# Refining a minibinder against the minor tail protein

Target, the minor tail protein: MANELKYGDAVSLENGLSNWAGGFLDVTAGGPSGAAYAVQTASTAQRGGLSGTWKIASASPTPKPVGATVLSGDLVHLVNQFGNTSYLDVNGGPVAGSTGGKYGVYTSAAPNRAASTGEWFLFAETSSPQDGAIRTGDVVHILSNYSNANGGWLDISGGGAPSGGGLHTALTSYYSNRASGSGAWRFAPA

Starting minibinder: RDAEVLDATLDGTLRVKATTNPGDPDEAPEFFIIADRDQISSADTPRTLTLTIRDADGKERTYTAEITPGPLIYYTLPVDDVLDELDA

Computed backbone of the complex, before any changes:
Amino acid sequence: MANELKYGDAVSLENGLSNWAGGFLDVTAGGPSGAAYAVQTASTAQRGGLSGTWKIASASPTPKPVGATVLSGDLVHLVNQFGNTSYLDVNGGPVAGSTGGKYGVYTSAAPNRAASTGEWFLFAETSSPQDGAIRTGDVVHILSNYSNANGGWLDISGGGAPSGGGLHTALTSYYSNRASGSGAWRFAPA
Amino acid sequence: RDAEVLDATLDGTLRVKATTNPGDPDEAPEFFIIADRDQISSADTPRTLTLTIRDADGKERTYTAEITPGPLIYYTLPVDDVLDELDA
Repeated sequence: MANELKYGDAVSLENGLSNWAGGFLDVTAGGPSGAAYAVQTASTAQRGGLSGTWKIASASPTPKPVGATVLSGDLVHLVNQFGNTSYLDVNGGPVAGSTGGKYGVYTSAAPNRAASTGEWFLFAETSSPQDGAIRTGDVVHILSNYSNANGGWLDISGGGAPSGGGLHTALTSYYSNRASGSGAWRFAPA
Repeated sequence: RDAEVLDATLDGTLRVKATTNPGDPDEAPEFFIIADRDQISSADTPRTLTLTIRDADGKERTYTAEITPGPLIYYTLPVDDVLDELDA
């Protein structure tokens, strides 16, 4: 009952790299043509201006309403709350030098910059009491629906922005866990 | 061993999404099958998966197995197990 993740909740996303030292999903300045912001992890969930705060919106053809429980296998948009808000999105190639990287990850002003680029499946590793609900603290893997669910798994590699507490650059990976927990995420109240 | 998913169906007709999580130093490669919660009346019911793949040599193969996606609404298959069964 308590701790179920709900559509419309304001959340942070913590990365599991090296026993949960990967940082918190965050936007920063930058990105290729058509992107709103570059995406990284940061050392704190509250780096500034809501750059580490996200809301979950349904990307289902039959959208789930605000307040509904988020279930494993749901198709969502992850909506960054900085500024005029923007949507997590695959775009172009992954950060140079990444091993196992598939696509770059940025945000977009539109929910889908192009077909399904902003659509993500959430898959929990476990659900207790085994009802499929995603709860805060559950380990989750996040798969891009781009190219018919072949957009890769949200992951991190390399360094983040030198200023502002950036730790690692976001990308998608061919692997559900590119390295030492880097493909694992958990949600918490923002 | 690597392989690409070309097609996946449940119970002969229900087309589902699938992807390959290729091999890496830390994990064995797996096929990842995404069940459709709206089209599955019970996640505990076994379903017949038909998976069409292209192996590393470019050969198309068809694998069939019973799977039970469970309440998390997905199922994984080690790529090497699938290829070993097809090669047997």

All structures and binding effects described here are computed predictions, not laboratory measurements.

## Candidate 1

The binder loop mutation I73A gives a large predicted gain and becomes the running best. Isoleucine rests against target G73, whereas alanine only grazes target S72, G73 and F123. Elsewhere, binder N21 meets target W153 and binder G23 gains backbone hydrogen bonds to target S176 and N177, although binder K17 loses its bond to target N148. The smaller side chain may let the whole binder settle more favorably.

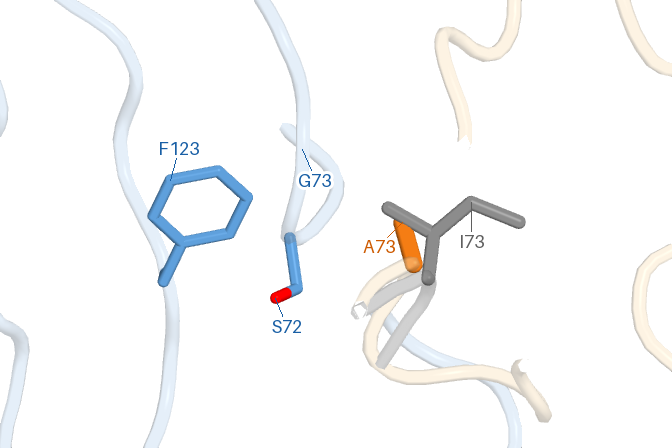
I73A beside target S72, G73 and F123, with the old side chain gray, the new one orange and target residues blue. The close-ups each come from a single predicted structure, whose polar contacts are dashed; the text follows the consensus of the predictions, so the two can differ.

## Candidate 2

With I34A, predicted affinity decreases. This strand isoleucine touches target F121 and F123, but alanine reaches only F123, and binder G23 loses its hydrogen bonds. The aromatic pair probably needs a larger nonpolar partner.

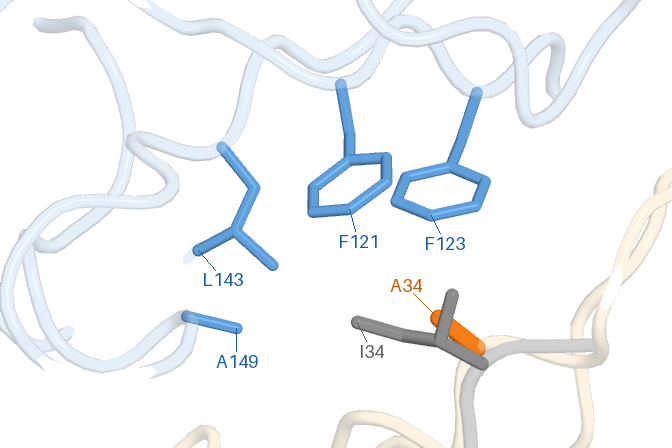
I34A near target F121, F123, L143 and A149.

## Candidate 3

Together, E27Y, Q39K and L72Y are inferior by the score. Among these loop residues, Y27 gains a hydrogen bond to target N177, K39 finds no lasting partner, and Y72 trades target T126 for Q130 and G132. Binder G23 loses its bonds and binder N21 leaves target W153, which may outweigh the additions.

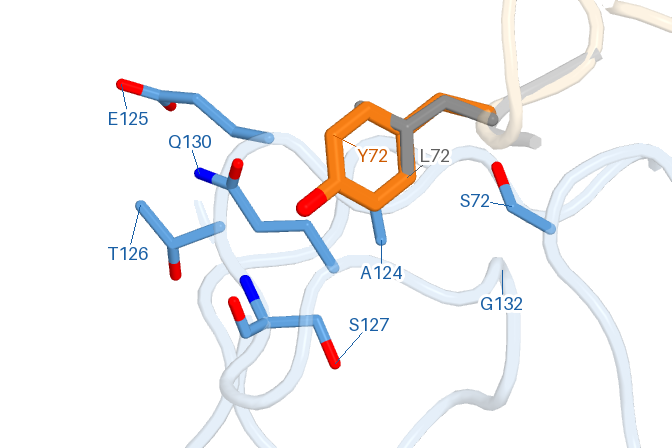
L72Y among target S72, T126, S127, Q130 and G132.

## Candidate 4

L72Y alone yields a predicted loss. Tyrosine keeps the backbone hydrogen bond to target S72 but exchanges target T126 for G132, while binder G23 loses its bond to target S176. Accommodating the ring may shift the binder enough to disturb a distant contact.

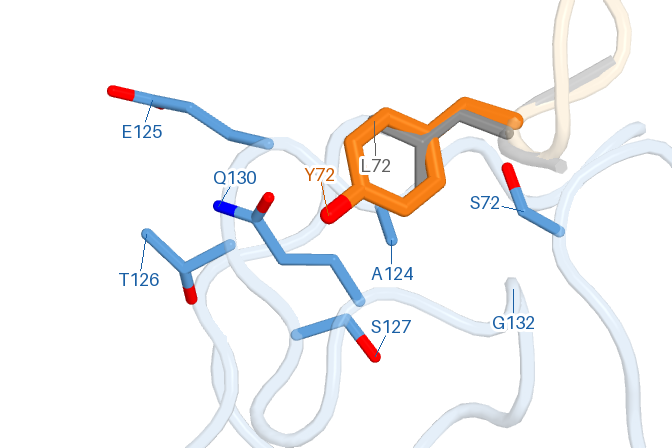
L72Y beside target S72, A124, T126 and G132.

## Candidate 5

A73P, Y75I and E85A are predicted to be severely damaging. Beforehand, binder A73 only brushes the target, and Y75 and E85 have no consistent contact. The candidate cannot be placed reliably, so contacts offer no explanation, though proline might distort its loop.

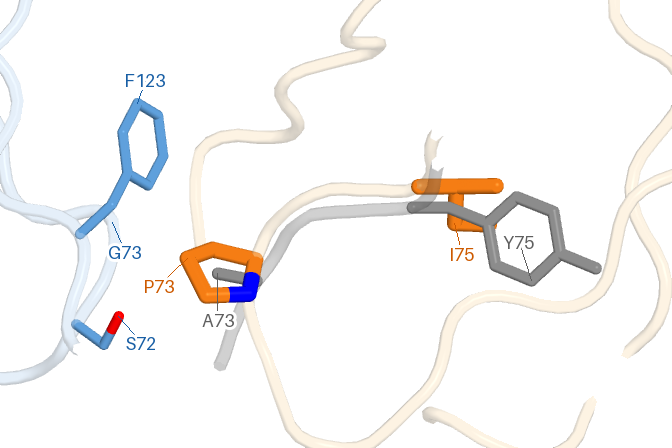
A73P and Y75I with target S72, G73 and F123.

## Candidate 6

Combining T19S, P71N and L72H produces a large predicted loss. In the running best, T19 hydrogen-bonds to target N150, P71 lies against target Q130 and D131, and L72 contacts target S72, A124, T126 and S127. The new binding arrangement is uncertain, and no single mutation can be blamed.

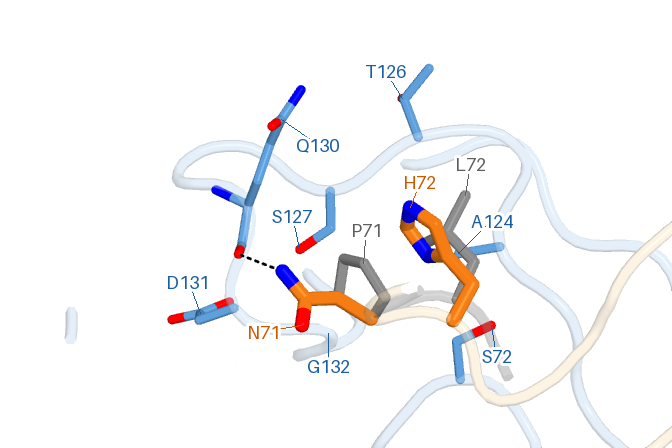
L72H and P71N near target S72, S127, Q130 and D131.

## Candidate 7

On its own, L72H decreases predicted affinity. Histidine adds a hydrogen bond to the backbone of target A124 but gives up leucine's packing against target S72 and S127. Binder G23 also loses its bond to target S176. The new polar contact apparently fails to repay these losses.

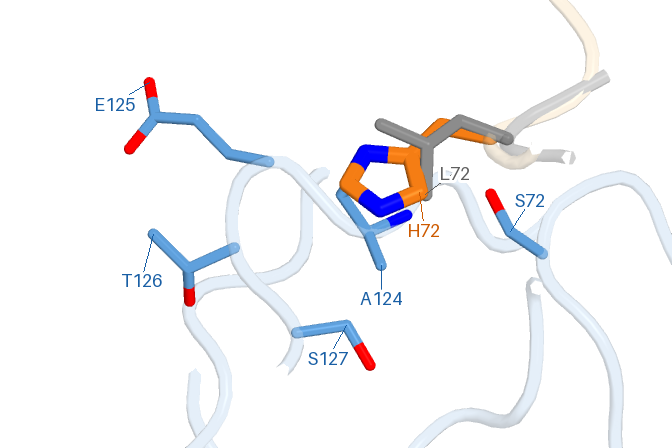
L72H alongside target S72, A124, T126 and S127.

## Candidate 8

N21T, G23D and L72N are far inferior by the score. Binder T21 hydrogen-bonds to target W153 and Y174 instead of S176, while binder D23 bonds to target S176 and N177. Binder N72 replaces much of leucine's packing with bonds to target A124 and S127, and binder D38 loses its bond to target S60. Polar groups must shed water to pair up, which may explain why the new bonds do not compensate.

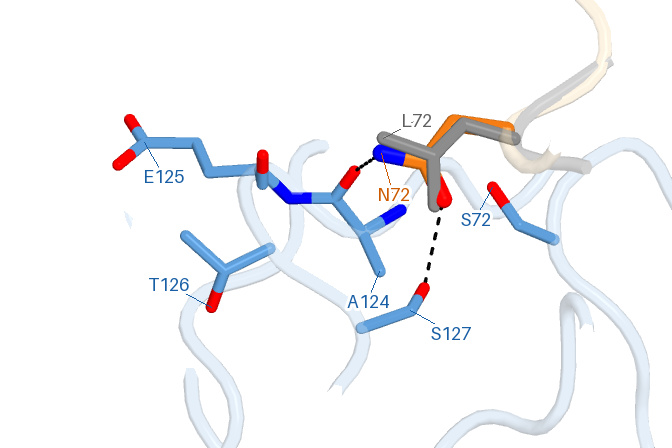
L72N beside target S72, A124 and S127.

## Candidate 9

T19I, L72H and Y75V are predicted to be advantageous, and all join the running best. Strand residue 19 trades its hydrogen bond to target N150 for packing against target L143, A149, N150 and W153, a largely nonpolar patch suited to isoleucine. Binder H72 bonds to target A124 and S127, while position 75 still lacks a stable contact. Since L72H alone is unfavorable, T19I is a plausible contributor, but no candidate isolates it.

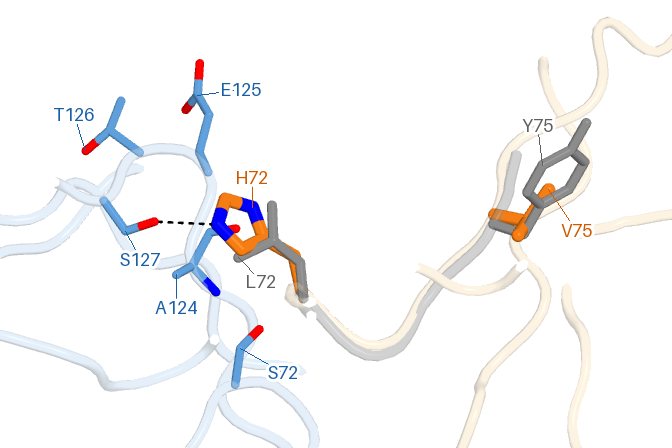
L72H and Y75V with target S72, A124, T126 and S127.

## Candidate 10

Predicted affinity decreases sharply with I34K. No dependable placement emerges, but lysine would bring a charge to where isoleucine meets target F121 and F123. Together with I34A, this suggests that the site needs both bulk and hydrophobicity.

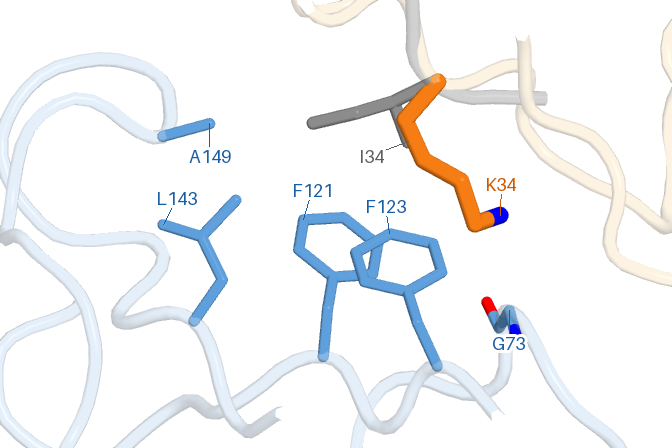
I34K laid onto the earlier design's pose, near target F121 and F123.

## Candidate 11

G23V, D24N and H72Y bring a predicted gain and are carried forward. Binder V23 retains backbone bonds with target S176 and N177, while N24 loses aspartate's bond to target N177. Binder Y72 sits against target S72, S127, Q130 and G132, and binder Y74 gains a bond to the backbone of target A124. Unlike in candidate 4, tyrosine replaces histidine in an altered binder, and its contribution cannot be separated from the others.

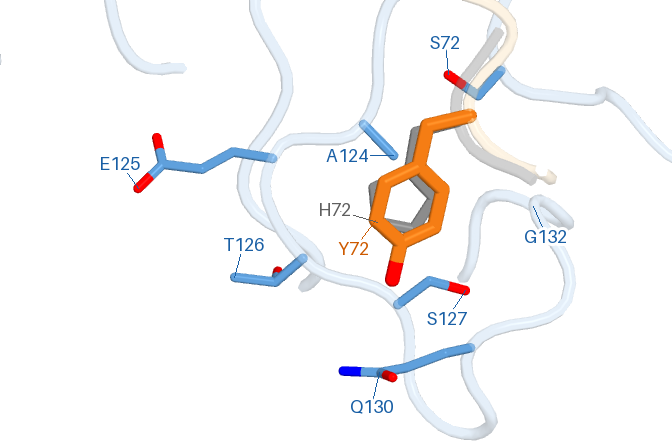
H72Y among target S72, S127, Q130 and G132.

## Candidate 12

For V23Q, Y72S and Y74S, the predicted loss is large. Binder Q23 preserves the backbone bonds, but serine at binder position 72 keeps only its backbone bond to target S72. Binder S74 still touches target F123 yet loses the bond to target A124. The serines are probably too short to replace the rings.

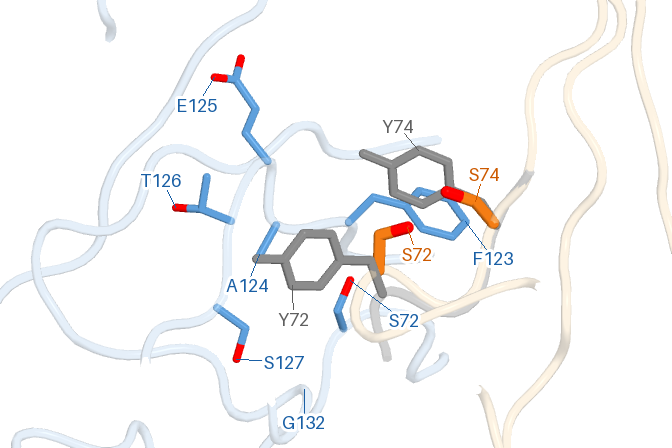
Y72S and Y74S near target S72, F123, A124 and G132.

## Candidate 13

P22V, I34P and P71G are predicted to be highly damaging. They replace residues that contact target Y174 and Y175, F121 and F123, and Q130 and D131, respectively. The resulting complex is too uncertain to interpret, although proline, lacking a backbone NH, could disrupt the strand at binder position 34.

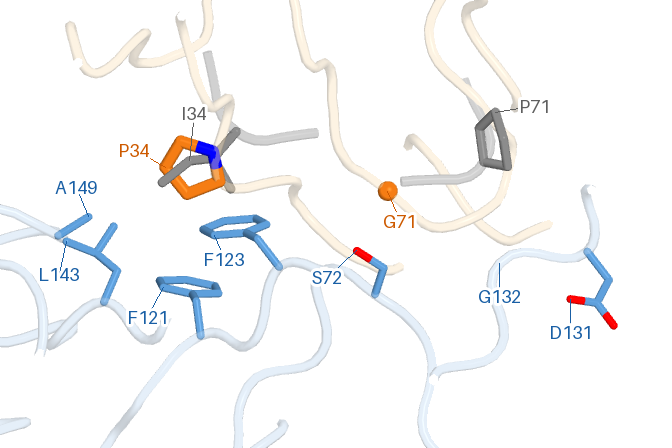
I34P and P71G with target F121, F123 and D131.

## Candidate 14

N21L is inferior to the running best by the score. Leucine touches target W153 and S176 but cannot reproduce asparagine's hydrogen bonds to the latter. Binder Y74 also loses its bond to target A124. This strand position seems to reward specific polar pairing over added hydrophobicity.

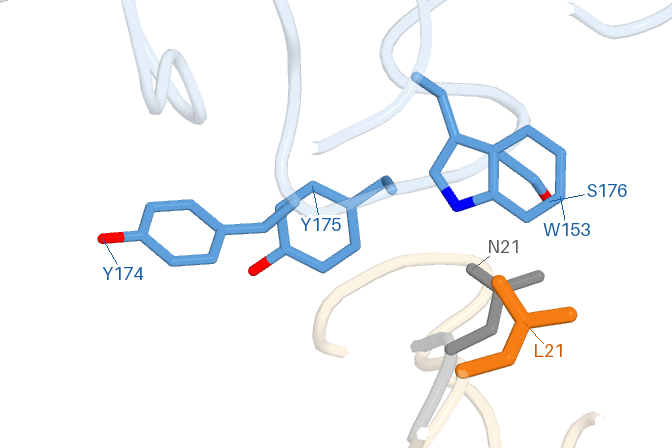
N21L beside target W153, Y174, Y175 and S176.

## Candidate 15

With F32V, A73L and Y74F, predicted affinity decreases greatly. Binder V32 loses phenylalanine's contacts with target F123 and W153, and binder L73 finds no regular partner. Binder F74 still meets target F123 but lacks the hydroxyl for bonding to target A124. Lost packing and lost bonding may both contribute.

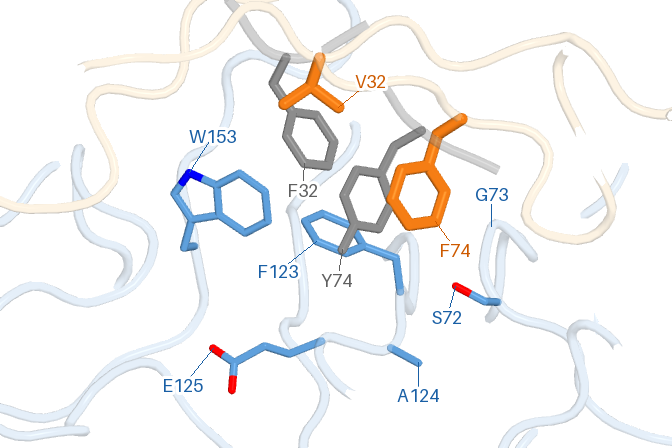
Y74F and F32V near target F123, A124 and W153.

## What the predictions favor

Candidate 11 is the overall best, far superior to the start by the score. It carries T19I, G23V, D24N, L72Y, I73A and Y75V.

Final sequence: RDAEVLDATLDGTLRVKAITNPVNPDEAPEFFIIADRDQISSADTPRTLTLTIRDADGKERTYTAEITPGPYAYVTLPVDDVLDELDA

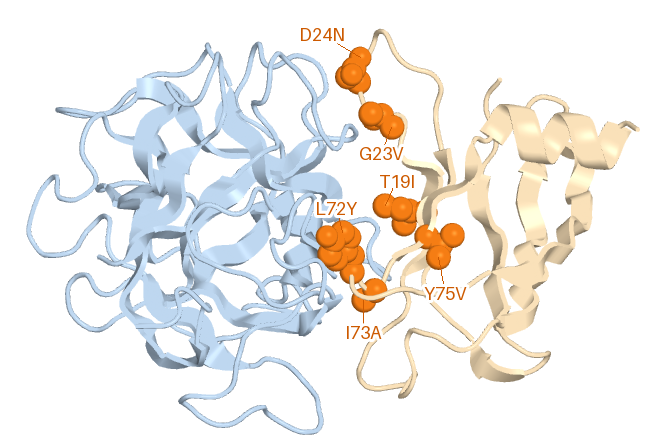
The final complex, with the target pale blue, the binder pale orange and side chains that differ from the start as orange spheres.

The predictions favor a hydrophobic center, with binder I19, F32 and I34 covering target F121, F123, L143, A149 and W153. Around it, they favor well-placed hydrogen bonds: binder N21 to target S176, the backbone of binder residue 23 to target S176 and N177, and binder Y74 to target A124.

Binder position 73 does best with a small alanine, the only mutation with a predicted gain on its own. Position 72 may depend on context: leucine beats tyrosine and histidine in single substitutions, yet tyrosine belongs to the best combination.

The predictions argue against shrinking or charging binder position 34 and against removing the polar group at 21. Less certainly, because these mutations come in groups, they also disfavor proline at 34 or 73, small polar residues at 72, and replacing F32 or Y74.